# Fitting antibody loops to the helical surface of a DUF357 protein

A helical surface that mixes charged and nonpolar side chains poses a chemical problem. A binder gains by covering nonpolar atoms, but in doing so it strips water from nearby polar groups, which then need new partners. Our target, a DUF357 domain-containing protein from Candidatus Aenigmatarchaeota archaeon, presents such a surface.

Target sequence: MTEDLQTIAEREVARVDSIVERMSVIDQDRAASLRGVLMSYYQDCKGFFQAGKYLQCIEAAFICWAYVDAGLHLKVFSVPEDMQDIFTV

The binder is an antibody Fv with a heavy chain (HC) and a light chain (LC).

Starting design: VH: QVHLVQSGAEVKKPGASVKVSCKASGYGVNLARMHWVRQAPGQRLEWMGWINLYNGKPRYSQKFQDRVTITRDTSASTAYMELSSLRSEDTAVYYCALRLLYTNTRAIHIWGQGTMVTVSS VL: DIVMTQSPDSLAVSLGERATINCKSSQNLLFLNTNKNLLAWYQQKPGQPPKLLFYWASTRASGVPDRFSGSGSGTDFTLTISSLQAEDVAVYYCHQSRSGVLTFGGGTKVEIK

Computed backbone of the complex, before any changes:
């Protein structure tokens, strides 16, 4: 597949925006550090897209996904049922 | 950079429909939620709904859901808001507005110029 | 639904004096996912669309003069104009984006006394 990096980055930005909007923090104290790192990569993802740095945008987006996935396993985050199939829980 | 251009003013009779267009231009406009907000003369801003320009899925205000349809034309980065069964109370300026999905503010930075819709018998 | 209540409905202030606008929400606007208060302020001059002044309650949008400041958290928020200028005559709206639908306050009309 020869999909360009901008197209991939657009898809991942839309996905990460939806994930962060629709997830819930269910244990604020236990989630504090994990949420902090998640937000740093979330800001980086969107900042890289604005700068046209699509490879770095995509990398940050998958890191965001991984931190949300970890939070789901640790039971400090939750997501709606219709999003659970994109995670490993 | 990113800007919105809306269709021109309209005069309608009660019971008719109006369809207002909003064309988005600029970097990353396909990664946006386009909101529709109206303002009757001298009144507050009133949210009507949005459409996700990336995936085409709309969401409607409970007040308007029976009369409003929001659509998009992905090839032109244009969204449309159609309001049916018009009444004189629907006389207002109708705005489109963008929230860009690649910003983390969740605020609306970009507004269209507004479209005046007048409903008179 | 989150209800946004602004006070006062109108405010007359002498040039160079302080204008204070309050906004209350029926629910906490702190979005734990991002740890940001999802409250914005808009300025609307006659015949113009709204213009963003603040997001995250207190973060100034680009090009907004230093005399404007936003403060507050949770359910109580304030917009302050430290020294009113003639061009500041407008209606000011608070707005929440916490719930996925947009709710605006009723607006505060600021006039020169």
């Amino acid at each position: 597949m020869t999909e360009d990096l901008q197209t991939i980055a657009e898809r991942e930005v839309a996905r990460v925006d939806s994930i962060v909007e629709r997830m819930s923090v269910i244990d604020q104290d236990r989630a504090a550090s994990l949420r902090g790192v998640l937000m740093s990569y979330y800001q980086d993802c969107k900042g890289f897209f604005q700068a046209g740095k699509y490879l770095q945008c995509i990398e940050a987006a998958f890191i965001c996904w991984a931190y949300v996935d970890a939070g789901l396993h640790l039971k400090v985050f939750s997501v709606p049922e219709d999003m659970q199939d994109i995670f490993t829980v | 950079q990113v800007h919105l251009v809306q269709s021109g003013a309209e005069v309608k009779k009660p019971g008719a429909s109006v369809k207002v267009s909003c064309k988005a231009s600029g970097y990353g406009v396909n990664l946006a939620r386009m909101h529709w907000v109206r303002q009757a003369p001298g009144q507050r801003l009133e949210w009507m709904g949005w459409i996700n320009l990336y995936n085409g899925k709309p969401r409607y205000s409970q007040k308007f859901q029976d009369r409003v349809t929001i659509t998009r034309d992905t090839s032109a980065s244009t969204a449309y808001m159609e309001l049916s069964s018009l009444r004189s109370e629907d006389t207002a300026v109708y705005y489109c507005a963008l929230r860009l999905l690649y910003t983390n503010t969740r605020a609306i930075h970009i507004w269209g110029q507004g479209t005046m819709v007048t409903v008179s018998s | 639904d989150i209800v946004m209540t602004q006070s006062p409905d109108s405010l007359a202030v002498s040039l160079g004096e302080r204008a204070t606008i309050n906004c209350k929400s029926s629910q906490n606007l702190l979005f734990l996912n991002t740890n940001k208060n999802l409250l914005a302020w808009y300025q609307q001059k006659p015949g113009q669309p709204p213009k963003l002044l603040f997001y995250w309650a207190s973060t100034r949008a680009s090009g907004v003069p230093d005399r404007f400041s936003g403060s507050g958290s949770g359910t109580d928020f304030t917009l302050t104009i430290s020294s009113l200028q003639a061009e500041d005559v407008a209606v000011y709206y608070c707005h929440q984006s916490r719930s996925g639908v947009l709710t605006f306050g009723g607006g505060t009309k600021v006039e020169i006394k």

Binder residues carry the prefix HC or LC, and unprefixed residues belong to the target. Numbering runs sequentially along each chain and follows no antibody scheme. All structures and binding effects here are computed, and would need experiments to confirm them. Each variant is made from and compared with the template, the best design so far.

At the start, the HC loops cover helical residues from E10 to E21 and from Y42 to Y54, with salt bridges to D17 and E21. CDR-L1 lies alongside, around V20, M23 and R35.

## HC T103→D + LC T34→S

Together, HC T103→D in CDR-H3 and LC T34→S in CDR-L1 are expected to enhance affinity. The backbone of HC T103 hydrogen-bonds to target K46, whereas the aspartate only grazes that lysine. LC T34 rests against M39, while the smaller serine just brushes R35 and M39. Elsewhere, HC L101 gains packing against A14, and LC L32 loses its backbone hydrogen bond to R35.

These contacts do not readily explain the gain. A negative charge near K46 may help, but neither substitution is tested alone. Both enter the template.

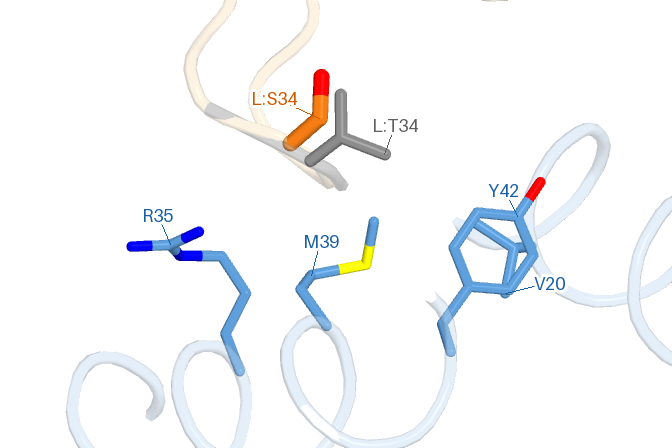
LC T34→S beside target V20, R35, M39 and Y42, with the old side chain in gray, the new one in orange and target residues in blue. Throughout, dashed lines are the polar contacts of just the one model drawn; the discussion ignores those that don't recur across predictions.

## HC Y54→S

With HC Y54→S in CDR-H2, predicted binding is reduced. The tyrosine lies across target E10, R11 and A14, but serine scarcely reaches A14. Hydrogen bonds from HC N30 to E10 and from HC R106 to Y42 also disappear. Even charged side chains have nonpolar stems that a ring can cover, and losing this cover is the likely cost. The template keeps its tyrosine.

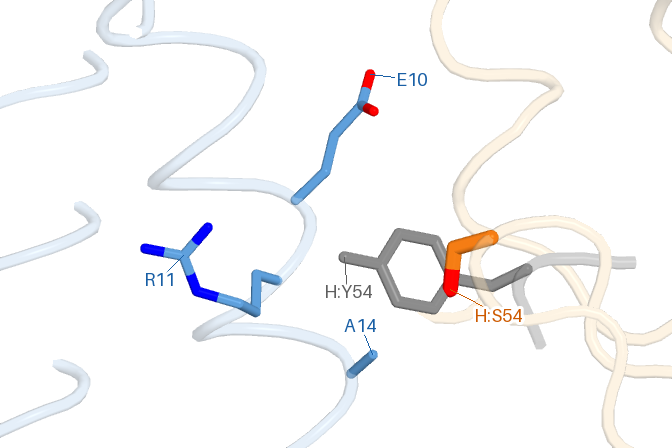
HC Y54→S with target E10, R11 and A14.

## HC N104→T

The CDR-H3 variant HC N104→T is predicted to bind better. In the template, the asparagine makes only glancing contact with target Y42, Q43 and K46, whereas threonine settles against K46. Its branched side chain carries a methyl group that plausibly suits the lysine's hydrocarbon stem. The gain comes despite the loss of the hydrogen bond between HC N30 and E10, so that bond appears dispensable. HC T104 is carried forward.

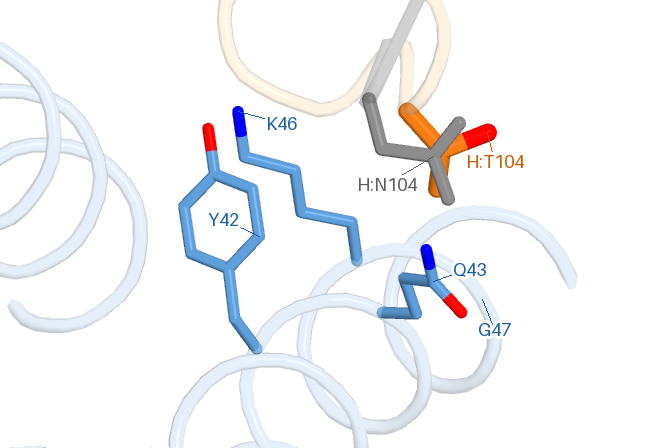
HC N104→T near target Y42, Q43, K46 and G47.

## HC Y27→K + HC Y54→V

Combining HC Y27→K in CDR-H1 with HC Y54→V is expected to reduce affinity sharply. HC Y27 lies against target F49 and Q50, and hydrogen-bonds to the F49 backbone and to target Y54. Lysine keeps no stable contact. Valine at HC 54 retains A14 but gives up E10 and R11. CDR-L1 also trades its contacts with M23 for others with V20, R35 and M39.

Both substitutions remove a well-packed ring, and their shares of the loss cannot be separated. Neither is kept.

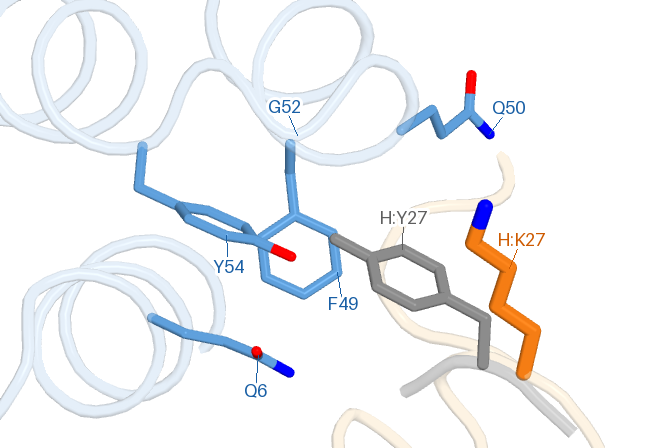
HC Y27→K with target Q6, F49, Q50, G52 and Y54.

## HC Y27→W

HC Y27→W is predicted to bind far worse than the template. Tryptophan still covers F49 and Q50, but the hydrogen bonds to the F49 backbone and target Y54 are gone. A tyrosine hydroxyl can both donate and accept, while the indole NH only donates, and from a different position. Aromatic packing alone therefore seems insufficient, although the extra bulk may also matter.

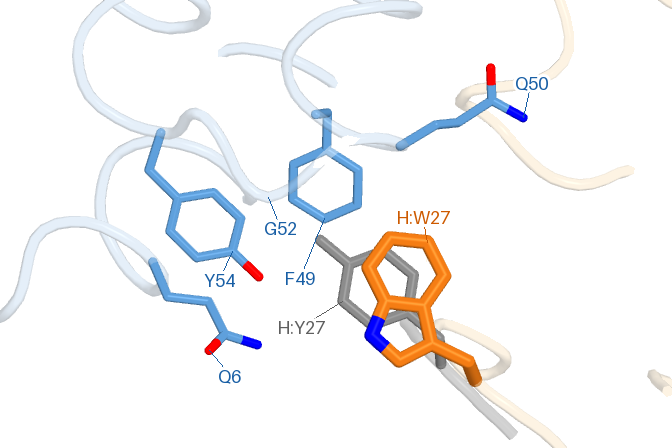
HC Y27→W beside target F49, Q50 and Y54.

## HC H109→S

Predicted binding is essentially unchanged by HC H109→S, at the end of CDR-H3. Neither side chain has lasting contact with the target. HC R106 loses its hydrogen bond to Y42 but also its unfavorable proximity to the positive K46, and these effects may be small or may cancel. The template stays as it is.

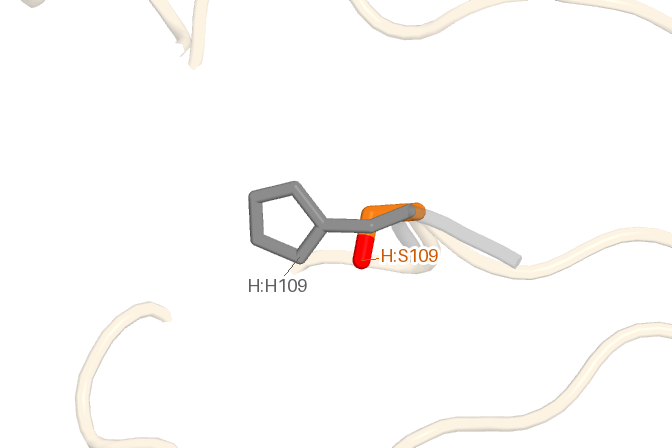
HC H109→S, with no target residue near enough to be drawn.

## HC R33→Q

HC R33→Q in CDR-H1 leaves predicted binding about the same. The arginine forms a salt bridge with target E21, which glutamine merely brushes, and HC T104 picks up packing against Y42. A salt bridge can be worth little overall, because both charges must shed water to form it. Here E21 also has another partner in HC R106. The substitution is not adopted.

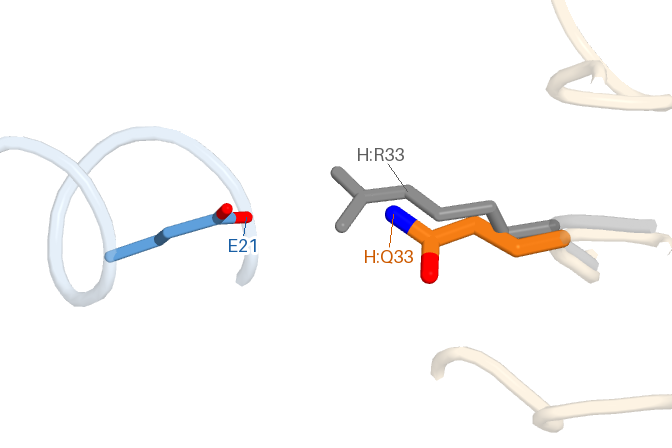
HC R33→Q opposite target E21.

## HC R33→H + LC F31→R

The variant carrying HC R33→H + LC F31→R is predicted to bind worse. Histidine gives up the E21 salt bridge and only skims D17. In CDR-L1, arginine preserves the phenylalanine's packing against E21 and adds hydrogen bonds to the backbone of V20, E21 and M23. Meanwhile, HC R106 loses its salt bridge to D17, its packing against E21 and its bond to Y42.

The new hydrogen bonds apparently fail to repay the losses around them, though neither substitution can be blamed individually. The template is retained.

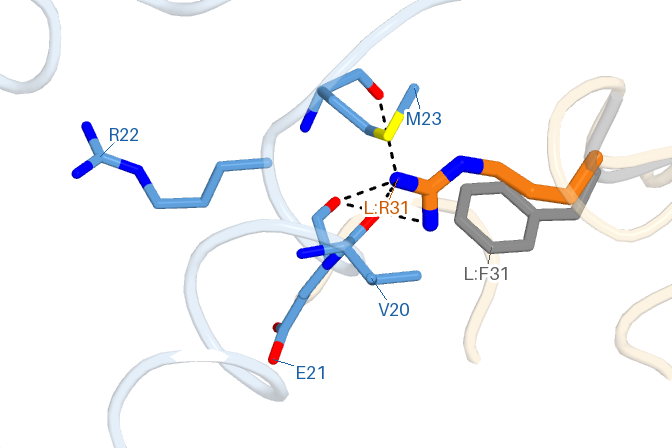
LC F31→R alongside target V20, E21, R22 and M23.

## HC L31→Y

A large drop in affinity is expected from HC L31→Y in CDR-H1. The leucine nestles among target E10, V13, A14 and F49, bridging both helical stretches. With tyrosine, the complex cannot be modelled reliably, so its contacts are unknown. The longer, rigid ring probably does not fit this mostly nonpolar hollow, and leucine stays.

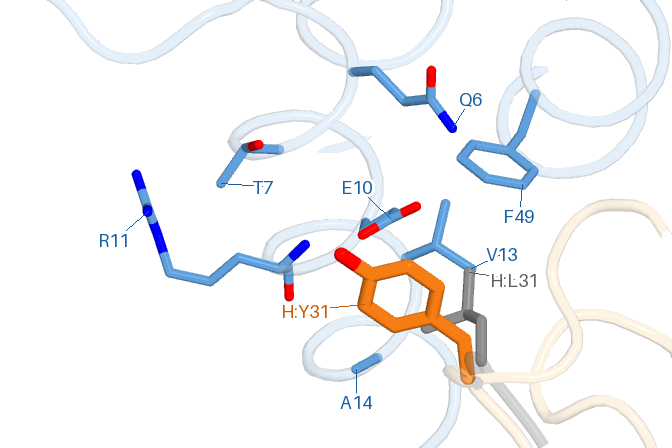
HC L31→Y laid onto the earlier design's pose, among target residues including E10, V13, A14 and F49.

## HC Y27→V + HC R99→H

Predicted binding is greatly reduced by HC Y27→V + HC R99→H. In the template, HC R99 of CDR-H3 pairs with target D17 while sitting close to the like-charged K46. The variant has no dependable bound arrangement. Chemically, valine lacks the ring and hydroxyl of HC Y27, and a shorter, mostly neutral histidine is unlikely to preserve the salt bridge. Either change could be responsible, and both are dropped.

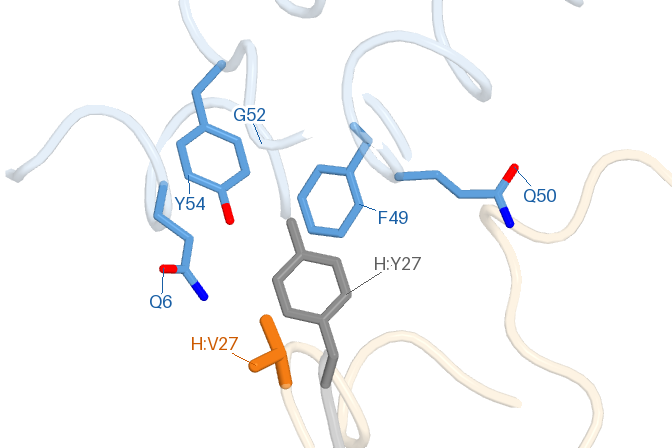
HC Y27→V near target F49, Q50 and Y54.

## HC Y27→H + HC Y102→R

HC Y27→H + HC Y102→R gives a variant predicted to bind much worse. These tyrosines, from CDR-H1 and CDR-H3, both press against target F49 and Q50. Without them, the antibody's placement is uncertain. A smaller polar ring and a flexible cation presumably cover this patch poorly, but the pairing hides their individual effects. Both tyrosines remain in the template.

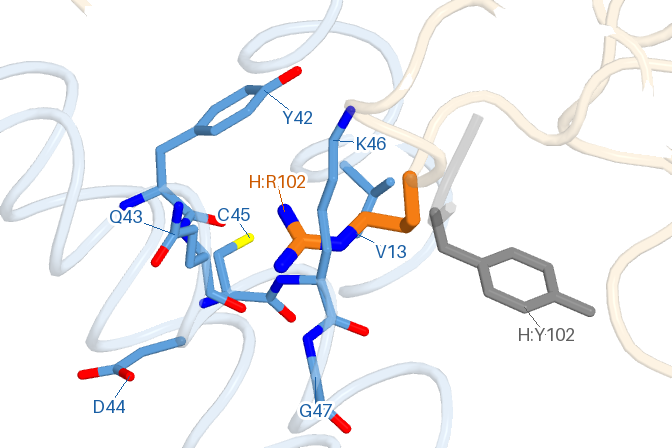
HC Y102→R laid onto the earlier design's pose, with target V13 and the stretch from Y42 to G47.

## HC L101→I

HC L101→I in CDR-H3 is expected to reduce affinity severely. The leucine sits against target A14 and D17, and its backbone hydrogen-bonds to K46. The isoleucine variant yields no trustworthy complex to compare. Since the residues are isomers, shape is the likely issue: isoleucine branches next to the backbone, which can alter both packing and loop conformation. Leucine is retained.

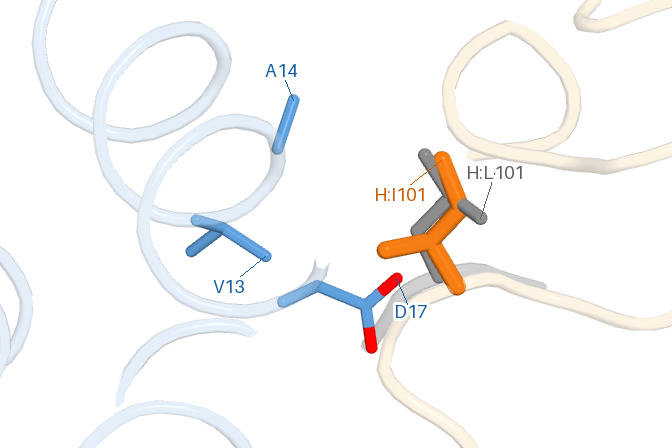
HC L101→I with target V13, A14 and D17.

## HC Y27→S

With HC Y27→S, predicted binding falls far below that of the template. No binding geometry emerges with confidence. Serine has a hydroxyl, but is probably too short to reach the F49 backbone and target Y54, or to cover F49 and Q50. Taken with the tryptophan variant, this suggests that the position needs ring and hydroxyl together.

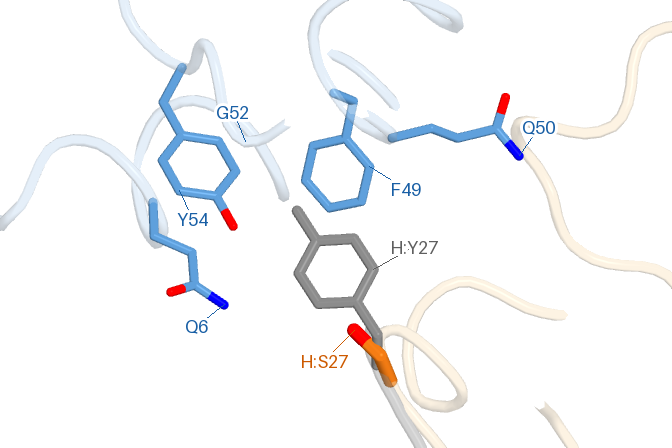
HC Y27→S facing target F49, Q50 and Y54.

## HC H109→K

HC H109→K has no appreciable effect on predicted binding. Like histidine and serine, lysine makes no persistent contact with the target. The hydrogen bond from HC R106 to Y42 is again lost without evident cost, suggesting that it contributes little. The template keeps histidine.

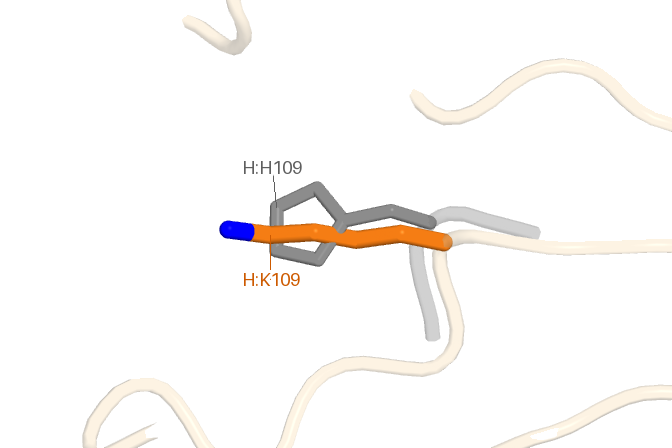
HC H109→K, too far from the target for any of its residues to be drawn.

## HC L101→F

The HC L101→F variant is predicted to bind far worse. Phenylalanine contacts V13 and D17, losing the leucine's packing against A14 and the backbone bond to K46. Neighbors are affected too: HC L31 loses A14, HC N30 regains its bond to E10, and HC R99 leaves D17 and K46 to pair with E21. The ring seems to be accommodated only by disturbing the center of the interface. As with isoleucine, being hydrophobic is apparently not enough, and the substitution is discarded.

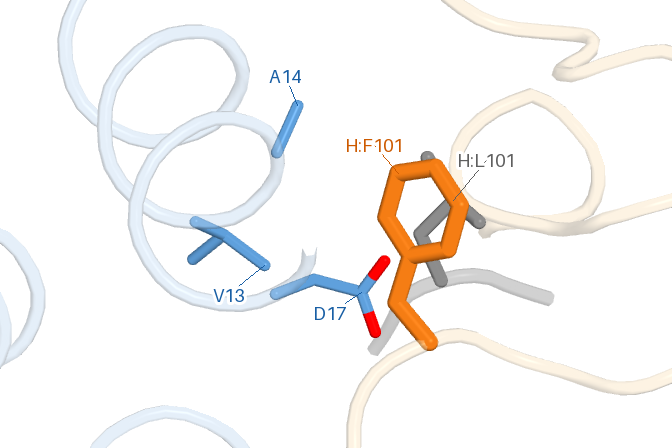
HC L101→F beside target V13, A14 and D17.

## HC R106→W

Predicted binding is improved by HC R106→W in CDR-H3. The arginine forms salt bridges with D17 and E21, lies against E21 and hydrogen-bonds to Y42, but it also places a positive charge near K46. Tryptophan hydrogen-bonds to D17 and Y42 and covers both V20 and E21, while HC T104 gains packing against Y42.

The likely benefit is broader nonpolar contact with less repulsion. D17 and E21 still have charged partners in HC R99 and HC R33, which may make the exchange affordable. HC W106 joins the template.

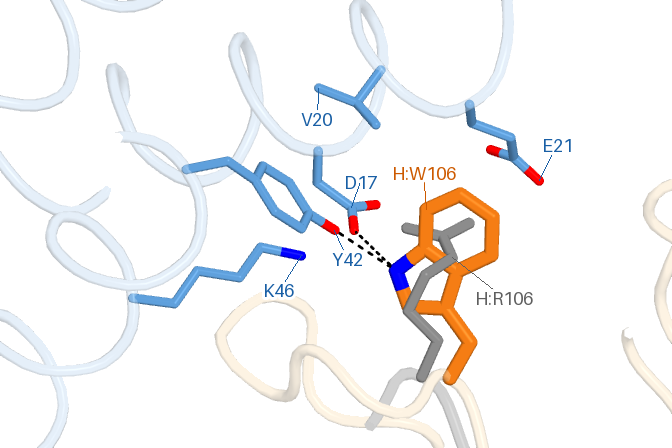
HC R106→W among target D17, V20, E21, Y42 and K46.

## HC Y102→G

HC Y102→G is expected to reduce affinity greatly relative to the new template. The tyrosine rests on target F49 and Q50, and with glycine the modelled complex becomes unreliable. Glycine removes the side chain and frees the backbone, so both lost packing and a looser CDR-H3 may contribute. Tyrosine is kept.

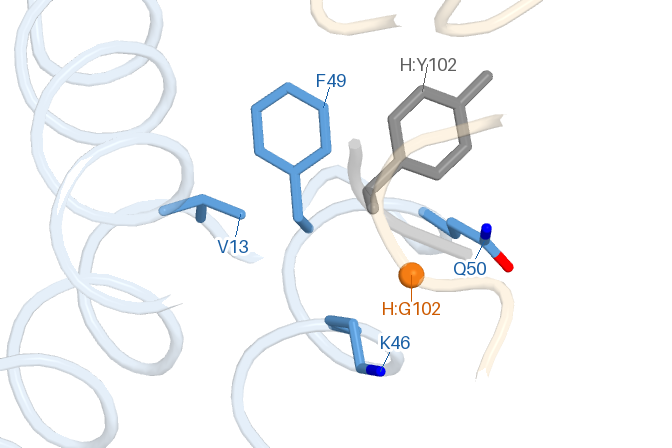
HC Y102→G with target V13, K46, F49 and Q50.

## The resulting design

The best design carries HC T103→D + HC N104→T + HC R106→W + LC T34→S. It is predicted to bind far better than the starting antibody, and its interface is modelled with confidence.

Final design: VH: QVHLVQSGAEVKKPGASVKVSCKASGYGVNLARMHWVRQAPGQRLEWMGWINLYNGKPRYSQKFQDRVTITRDTSASTAYMELSSLRSEDTAVYYCALRLLYDTTWAIHIWGQGTMVTVSS VL: DIVMTQSPDSLAVSLGERATINCKSSQNLLFLNSNKNLLAWYQQKPGQPPKLLFYWASTRASGVPDRFSGSGSGTDFTLTISSLQAEDVAVYYCHQSRSGVLTFGGGTKVEIK

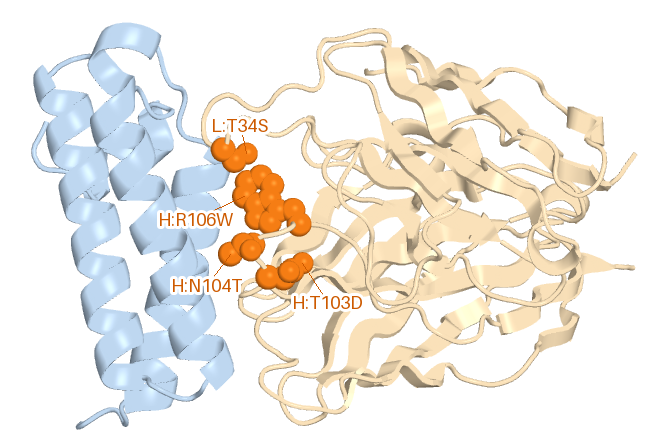
The whole final complex, with the target in pale blue, the binder in pale orange and side chains that differ from the start as orange spheres.

## What this target wants from a binder

The predictions favor aromatic cover over target F49 and Q50, supplied by HC Y27 and HC Y102, with HC Y27 also hydrogen-bonding to the F49 backbone and target Y54. They favor a broad side chain such as tyrosine at HC 54, across E10, R11 and A14. Around V13, A14 and D17, they favor the particular shape of leucine at HC 31 and HC 101.

Beside K46, threonine is preferred to asparagine at HC 104. At HC 106, neutral tryptophan, which both packs and hydrogen-bonds, is preferred to arginine. HC D103 and LC S34 are supported only as a pair, and the HC R99 salt bridge to D17 is retained without a separate test. HC 109 tolerates both substitutions tried, and HC 33 tolerates glutamine, at least while HC R106 is present.

The predictions argue against replacing the interface tyrosines, enlarging either central leucine, or moving the branch point at HC 101. They also caution against adding polar contacts at the expense of a neighbor's fit.